The target is ribosome-binding factor A, a bacterial protein, and the binder is a nanobody; residues are numbered sequentially along each chain shown.

Target sequence: MVTGGGKRATRVAELLREQIALILLHKSHDPRLKGLTVTGVEMSPDLKQARVFYLLREGADGEQVRTALKKALGFIKQELAREHLLRVMPEFFFLPDTGLDKAARLEELLHSLEVPESEKEPKG

Starting binder sequence: QVQLQESGGGLVQAGGSLRLSCAASRSSSKILAMNWYRQPPGMQRELVATITSSGRIDYADSVKGRFTISRDRARNTVYLQMNSLKPEDTGVYYCNALAAESGPNIIVDYWGQGTQVTVSS

The two are predicted to dock like this:
């Protein structure tokens, strides 16, 4: 039988999707973010990573949205902390919604981006 | 910023072949994957093929065995070889790149302008 870890991650993902969408809609004052739709969230099984999928409106400038989200990330974390949904704040990643049937491929890409120097040969 | 330029589209008879190219500008952005999408007339865009920075490749079921994605790292160019073309392959083909800037938590995609592929009966 599958452990409850997967179900817990799914439930947390659903709650985060709702809360992040509300934060972006109602509490952000950056007009670049008002055209953005949060289409889904995936949590890692250990709940340490949250992958937030977003969809841009037709004509939205993806580069401007990226810049706005980069600035807003700290604000989003702060607002989520106030909601007490999580014991530990996950690391957030914002990705364009490219089709959820490709989620495993996106996870591989995120891991390759996150490969820190500690996974390489020692520096010396 | 990544700029993408597609080429190689055109009119071809069913059963024919085309090779699409997508040249990506040099950039400080880390390209995580290059994708081909297509938009058939009156329909939404759909993913056709992907190649990741590590070399993993995947295809839509409708094109498996007929289309081949490949990459020339020296030219920063991705190709889509389309064989055994069918009228249902008709559409605008778009190159897409998923990229991260030096702040890796925000990933964006970049799109080319598209190139028309028309497969006649």
């Amino acid at each position: 039988m599958v452990t409850g870890g997967g179900k817990r991650a799914t439930r947390v993902a659903e709650l985060l999707r709702e809360q992040i969408a509300l934060i972006l809609l109602h509490k952000s004052h950056d007009p670049r973010l008002k055209g953005l739709t949060v289409t889904g969230v995936e949590m890692s099984p250990d709940l340490k990573q949250a992958r937030v999928f977003y969809l841009l409106r037709e004509g939205a400038d993806g580069e401007q949205v990226r810049t706005a989200l980069k600035k807003a990330l700290g604000f989003i974390k702060q607002e989520l902390a106030r909601e007490h949904l999580l014991r530990v704040m996950p690391e957030f990643f914002f990705l364009p919604d490219t089709g959820l049937d490709k989620a495993a491929r996106l996870e591989e890409l995120l891991h390759s981006l996150e490969v820190p120097e500690s996974e390489k040969e020692p520096k010396g | 910023q990544v700029q993408l330029q597609e080429s190689g589209g055109g009119l071809v008879q069913a059963g024919g072949s085309l090779r699409l190219s997508c040249a990506a500008s040099r950039s400080s952005s880390k390209i995580l994957a290059m994708n081909w999408y297509r938009q058939p007339p009156g329909m939404q865009r759909e993913l056709v093929a992907t190649i990741t920075s590590s070399g993993r490749i995947d295809y839509a079921d409708s094109v498996k065995g007929r289309f081949t994605i490949s990459r020339d790292r020296a030219r920063n160019t991705v190709y889509l070889q389309m064989n055994s073309l069918k009228p249902e392959d008709t559409g605008v083909y778009y190159c897409n790149a998923l990229a991260a800037e030096s702040g890796p938590n925000i990933i964006v995609d970049y799109w080319g302008q598209g190139t028309q592929v028309t497969v006649s009966s």

Throughout this text, structures and effects on binding alike are inferred by computation, and none has been observed experimentally.

Binding of the target by this binder after S29E is predicted to improve. Ser29, in CDR1 of the binder, makes no lasting contact with the target, whereas Glu29 forms a salt bridge with the target's Arg66. The binder's Glu101 also gains a salt bridge with the target's Lys70. A likely reason is that a negative charge suits this basic patch of the target. S29E is carried forward.

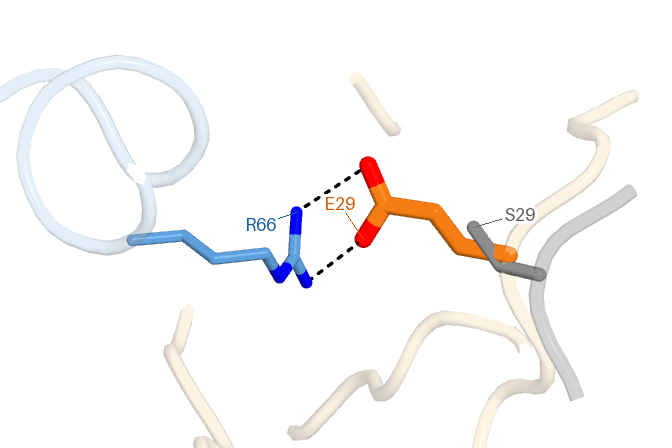
The S29E substitution in the binder, with the old side chain in gray, the new one in orange and target residue Arg66 in blue. Dashes in these pictures mark polar contacts in a single prediction; some don't hold up in repeat predictions, and the text doesn't count them.

Consider D58L + L98H + Y110T, which is predicted to worsen binding greatly. In the best design so far, Asp58 in CDR2 forms a salt bridge with the target's Arg105, and Leu58 cannot replace it. In CDR3, His98 gives up Leu98's packing against Pro96 of the target but gains a hydrogen bond with Arg105. Thr110 loses both the packing of Tyr110 on Gly62 and its hydrogen bond with Arg66. The whole binder also shifts on the target, so the loss cannot be assigned to one substitution. The variant is set aside.

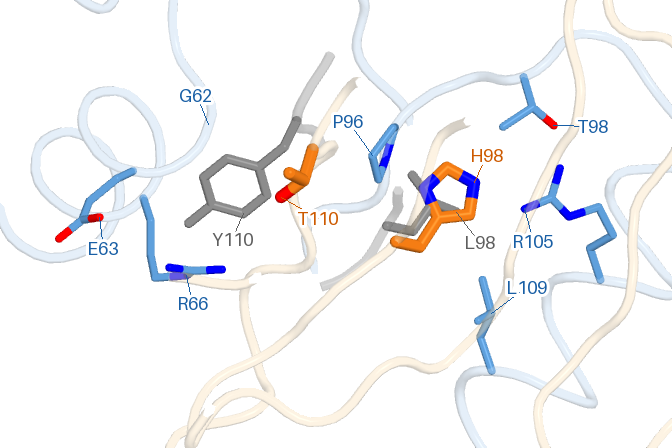
The L98H and Y110T substitutions, with target residues Gly62, Glu63, Arg66, Pro96, Thr98, Arg105 and Leu109.

Once the T50V variant is adopted, the binder is expected to bind the target about as before. Thr50, in CDR2, packs against the target's Leu100, and Val50 does the same, plausibly because the two side chains are similar in size. The binder's Lys30 loses a hydrogen bond to the backbone of Ser112, without visible consequence for the prediction. The best design so far keeps Thr50.

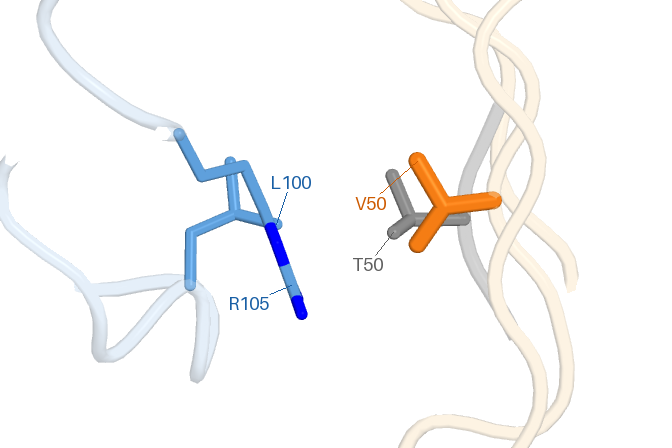
The T50V substitution, with target residues Leu100 and Arg105.

Binding of the target by this binder after S53R + P104E is predicted to improve greatly. Ser53, in CDR2, hardly meets the target, while Arg53 forms a salt bridge with its Glu119. In CDR3, Pro104 packs on the target's Leu113; Glu104 gives up that contact for salt bridges with Arg66 and Lys70. Both new side chains carry a charge opposite to that of their partners, which probably favours the variant, though the two effects are not separated here. Both substitutions are carried forward.

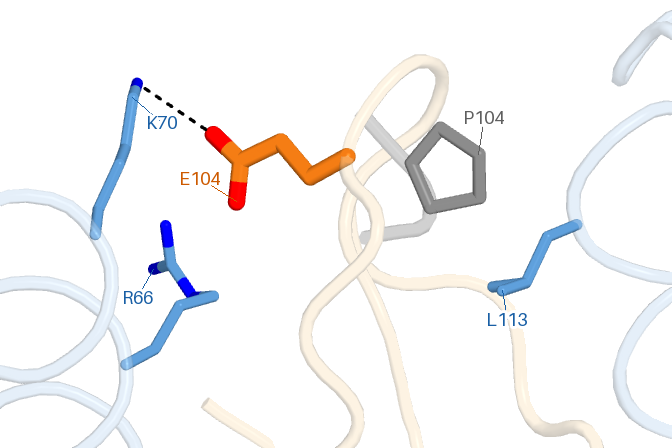
The P104E substitution, with target residues Arg66, Lys70 and Leu113.

Consider G55A, which is predicted to leave binding much the same. Position 55 lies in CDR2 and has no lasting contact with the target, either as glycine or as alanine, which is probably why so small an addition matters little. The neighbouring Arg53 loses its salt bridge with the target's Glu119, yet the prediction hardly moves. Gly55 is retained.

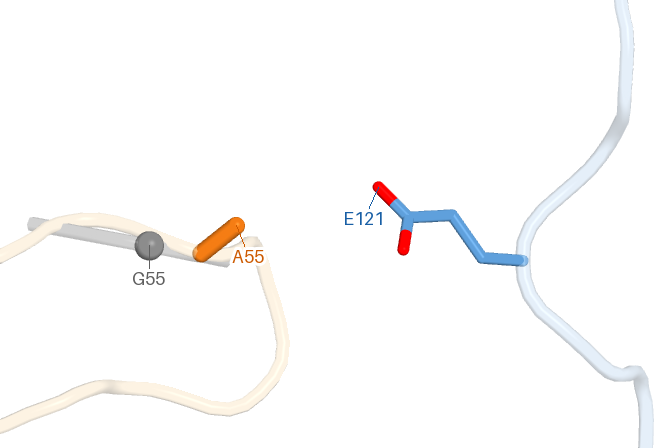
The G55A substitution, with target residue Glu121.

Once the G55N variant is adopted, the binder is again expected to bind the target about as before. Asn55 is larger and polar, but it too finds no lasting partner on the target. Around it, Arg53 exchanges Glu119 for Glu117, and the framework residue Arg73 gains a salt bridge with Glu121. These rearrangements among the target's acidic residues bring no predicted benefit, and the contacts do not explain why. Gly55 stays in the best design so far.

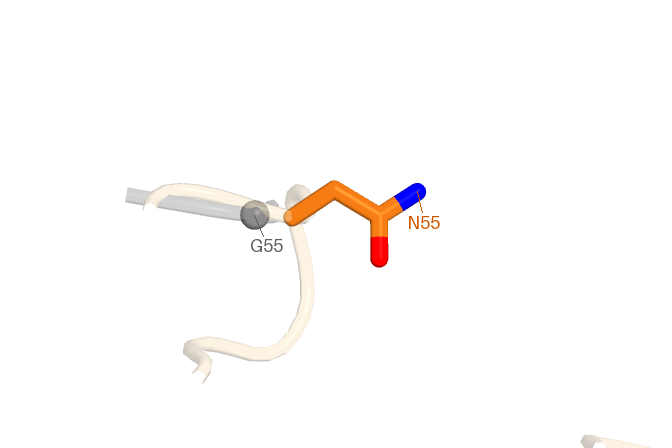
The G55N substitution, with no target residue close enough to be drawn.

Binding of the target by this binder after N35D is predicted to remain comparable. Asn35, in CDR1, forms a hydrogen bond with the target's Arg105, and Asp35 turns this into a salt bridge. Elsewhere the binder loses the salt bridge between Arg53 and Glu119 and the packing of Val108 on Val65. These losses may offset the added charge pairing. The best design so far is unchanged.

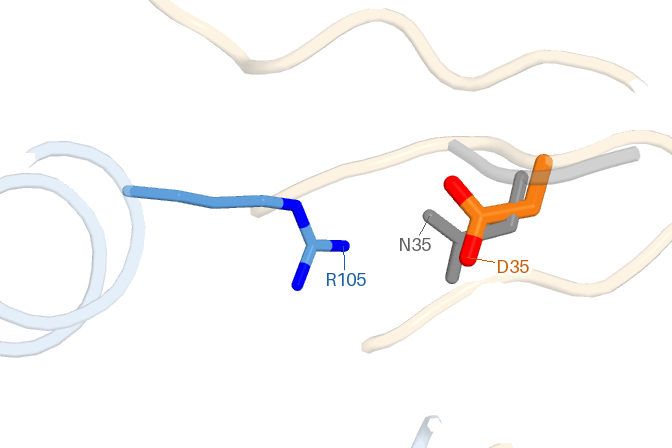
The N35D substitution, with target residue Arg105.

Consider A33V + S54R + N105K, which is predicted to worsen binding. Val33, in CDR1, packs on the target's Leu109 more firmly than Ala33 does. In CDR2, Arg54 replaces a hydrogen bond between Ser54 and Glu108 with packing on Glu108 and His111 and a hydrogen bond to His111. In CDR3, Lys105 keeps the backbone pairing with Phe94 but loses the hydrogen bonds of Asn105 to Glu91 and to the backbone of Phe92. That last loss may outweigh the gains, although the three substitutions are tested only together. None is carried forward from this variant.

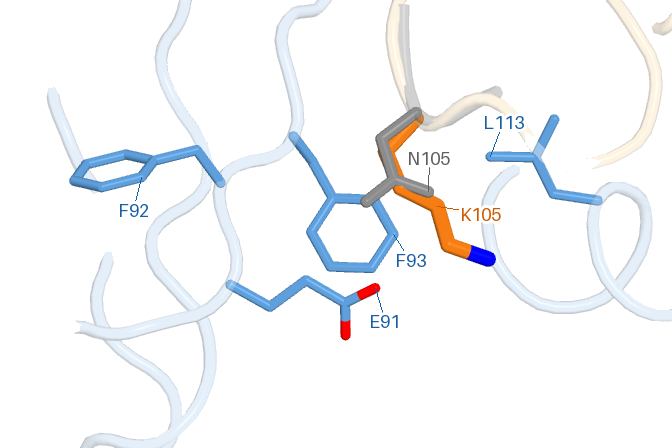
The N105K substitution, with target residues Glu91, Phe92, Phe93 and Leu113.

Once the E104R variant is adopted, the binder is expected to bind the target far more loosely. Glu104, in CDR3, holds salt bridges with the target's Arg66 and Lys70. Arg104 reverses the charge, and the modelling no longer settles on a reliable placement of the binder, so no new contacts can be described. Repulsion between like charges is the probable cause, and here a single substitution is responsible. Glu104 is retained.

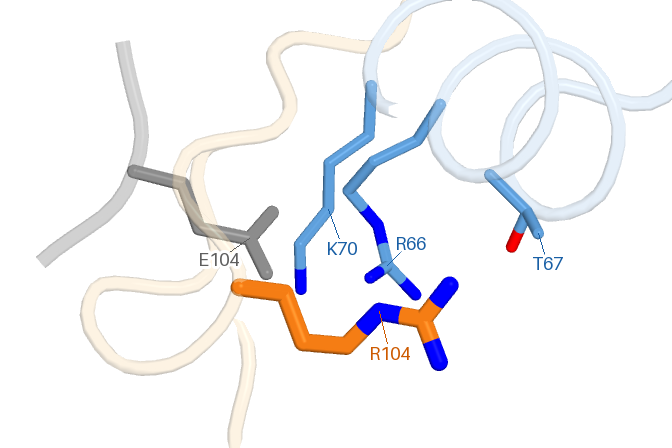
The E104R substitution laid onto the earlier design's pose, with target residues Arg66, Thr67 and Lys70.

Binding of the target by this binder after E104D + Y110F is predicted to remain comparable. Asp104 keeps the negative charge and the salt bridge with the target's Lys70, but not the one with Arg66. Phe110 loses Tyr110's hydrogen bond to the backbone of Glu63 and only grazes the target. Glu101 regains a salt bridge with Lys70, which may compensate in part. The best design so far keeps Glu104 and Tyr110.

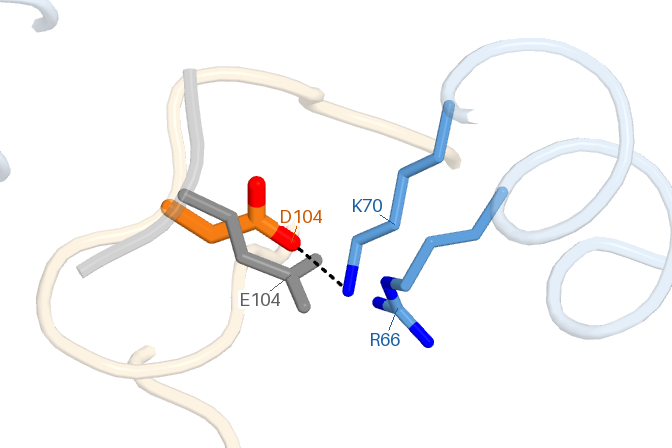
The E104D substitution, with target residues Arg66 and Lys70.

Consider T50E + S54R + G103F, which is predicted to improve binding. In CDR2, Glu50 replaces Thr50's hydrogen bond with the target's Arg105 by a salt bridge, and also packs on Leu100. Arg54 packs on Glu108 and reaches it with a backbone hydrogen bond, where Ser54 used its side chain. Phe103, in CDR3, has no lasting contact, much like Gly103. The charge pairing at Arg105 may contribute, but no substitution can be credited alone. All three are carried forward.

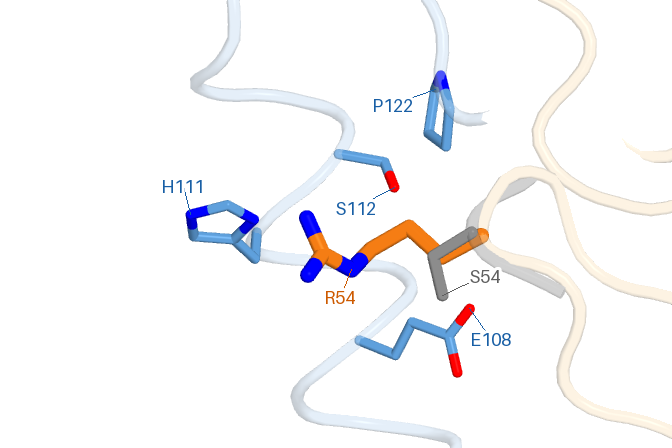
The S54R substitution, with target residues Glu108, His111, Ser112 and Pro122.

Once the L98E + E101K + D109P variant is adopted, the binder is expected to bind the target more loosely. All three positions lie in CDR3. Glu98 still packs on the target's Pro96 and adds a salt bridge with Arg105, while Pro109 moves the packing of Asp109 from Pro96 to Leu56. Lys101 exchanges a salt bridge with Arg66 for one with Glu63, and now sits as a like charge beside Arg66. That repulsion may be the drawback, though the combination leaves this open. The best design so far stands.

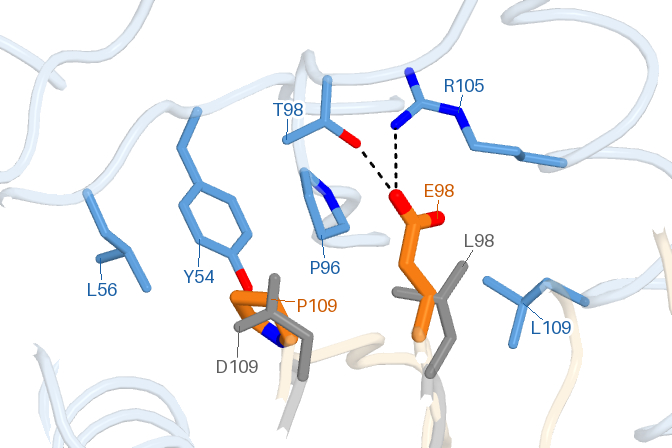
The L98E and D109P substitutions, with target residues Tyr54, Leu56, Pro96, Thr98, Arg105 and Leu109.

Binding of the target by this binder after L32A + R54Y + N105Y is predicted to deteriorate. Ala32, in CDR1, is too small to keep Leu32's packing on the target's Ser112 and Leu113. Tyr54 spreads over Glu108, His111, Ser112 and Pro122. Tyr105 packs on Glu91, Phe93 and Glu114 but lacks the side-chain hydrogen bonds of Asn105. The extra aromatic contact evidently does not make up for what is lost, whichever substitution costs most. The variant is not retained.

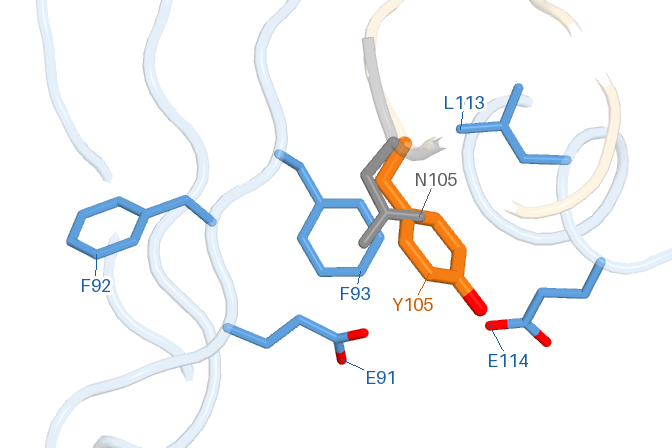
The N105Y substitution, with target residues Glu91, Phe92, Phe93, Leu113 and Glu114.

Consider L32F + I51M + N105S, which is predicted to worsen binding greatly. Phe32 only grazes the target, without the packing of Leu32 on Ser112 and Leu113. Position 51, in CDR2, has no lasting contact before or after. Ser105 keeps the hydrogen bond to the backbone of Phe92 but loses the one with Glu91, perhaps because its side chain is shorter. Asp58 also loses its salt bridge with Lys102. The contributions cannot be separated, and the best design so far remains in place.

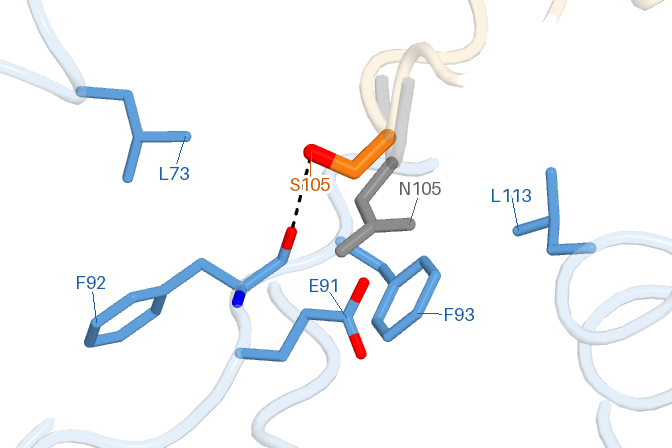
The N105S substitution, with target residues Leu73, Glu91, Phe92, Phe93 and Leu113.

Once the E50T + L98E + D109P variant is adopted, the binder is expected to bind the target more tightly. Thr50 returns to a hydrogen bond with the target's Arg105, and Glu98 supplies the salt bridge to that residue in place of Glu50. Pro109 packs on Tyr54, Leu56 and Pro96, a broader contact than that of Asp109. Glu98 and Pro109 also occur in the weaker variant with Lys101; here Glu101 is kept and Thr50 restored, and either difference may matter. All three substitutions are carried forward.

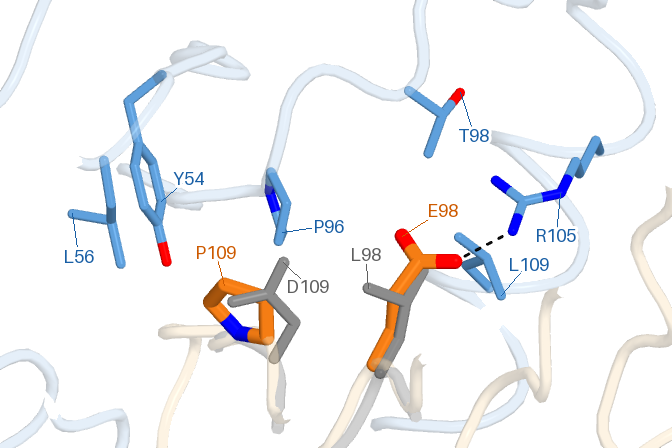
The D109P and L98E substitutions, with target residues Tyr54, Leu56, Pro96, Thr98, Arg105 and Leu109.

This last variant is the best design overall, and its predicted binding is far better than that of the starting binder.

Final binder sequence: QVQLQESGGGLVQAGGSLRLSCAASRSSEKILAMNWYRQPPGMQRELVATITRRGRIDYADSVKGRFTISRDRARNTVYLQMNSLKPEDTGVYYCNAEAAESFENIIVPYWGQGTQVTVSS

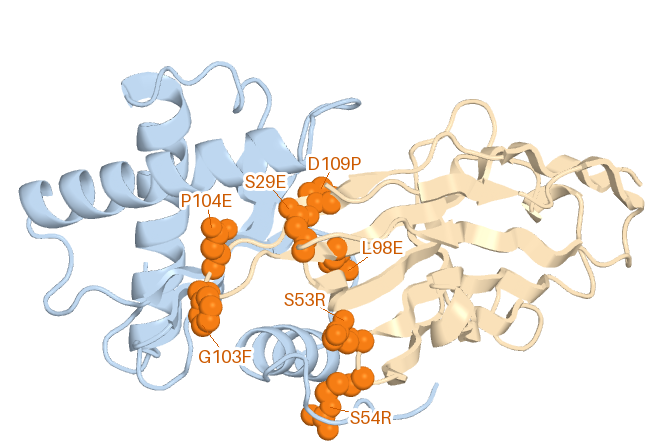
The whole final complex, with the target in pale blue, the binder in pale orange and the side chains that differ from the start as orange spheres.

Taken together, the predictions favour a binder whose CDR3 lies along the target's strand from Phe92 to Pro96 while presenting acidic side chains to the neighbouring basic helix. Position 104 gives the clearest lesson: it should be acidic to face Arg66 and Lys70, and arginine is to be avoided. Glutamate at 29 serves the same patch, and Glu101 is better left acidic, though its reversal is tested only in company. Asn105 appears well suited to Glu91 and Phe92, since lysine, tyrosine and serine all occur in weaker variants, but never alone. Ile106 and Ile107 supply apolar packing beside it and are never varied.

Arg105 of the target calls for polar or acidic partners. Glu98 with Thr50 is the favoured arrangement, while Thr50 and Glu50 each occur in improved designs, so neither is essential. At position 32, leucine seems preferable to alanine or phenylalanine, again with the doubt that attaches to combined substitutions. Arginine at 53 and 54 accompanies improvement near the target's acidic C-terminal stretch, but the partners of Arg53 change without much effect, and Arg54 also appears in one weaker variant. Position 55 makes no lasting contact and tolerates small changes, so it offers little to gain.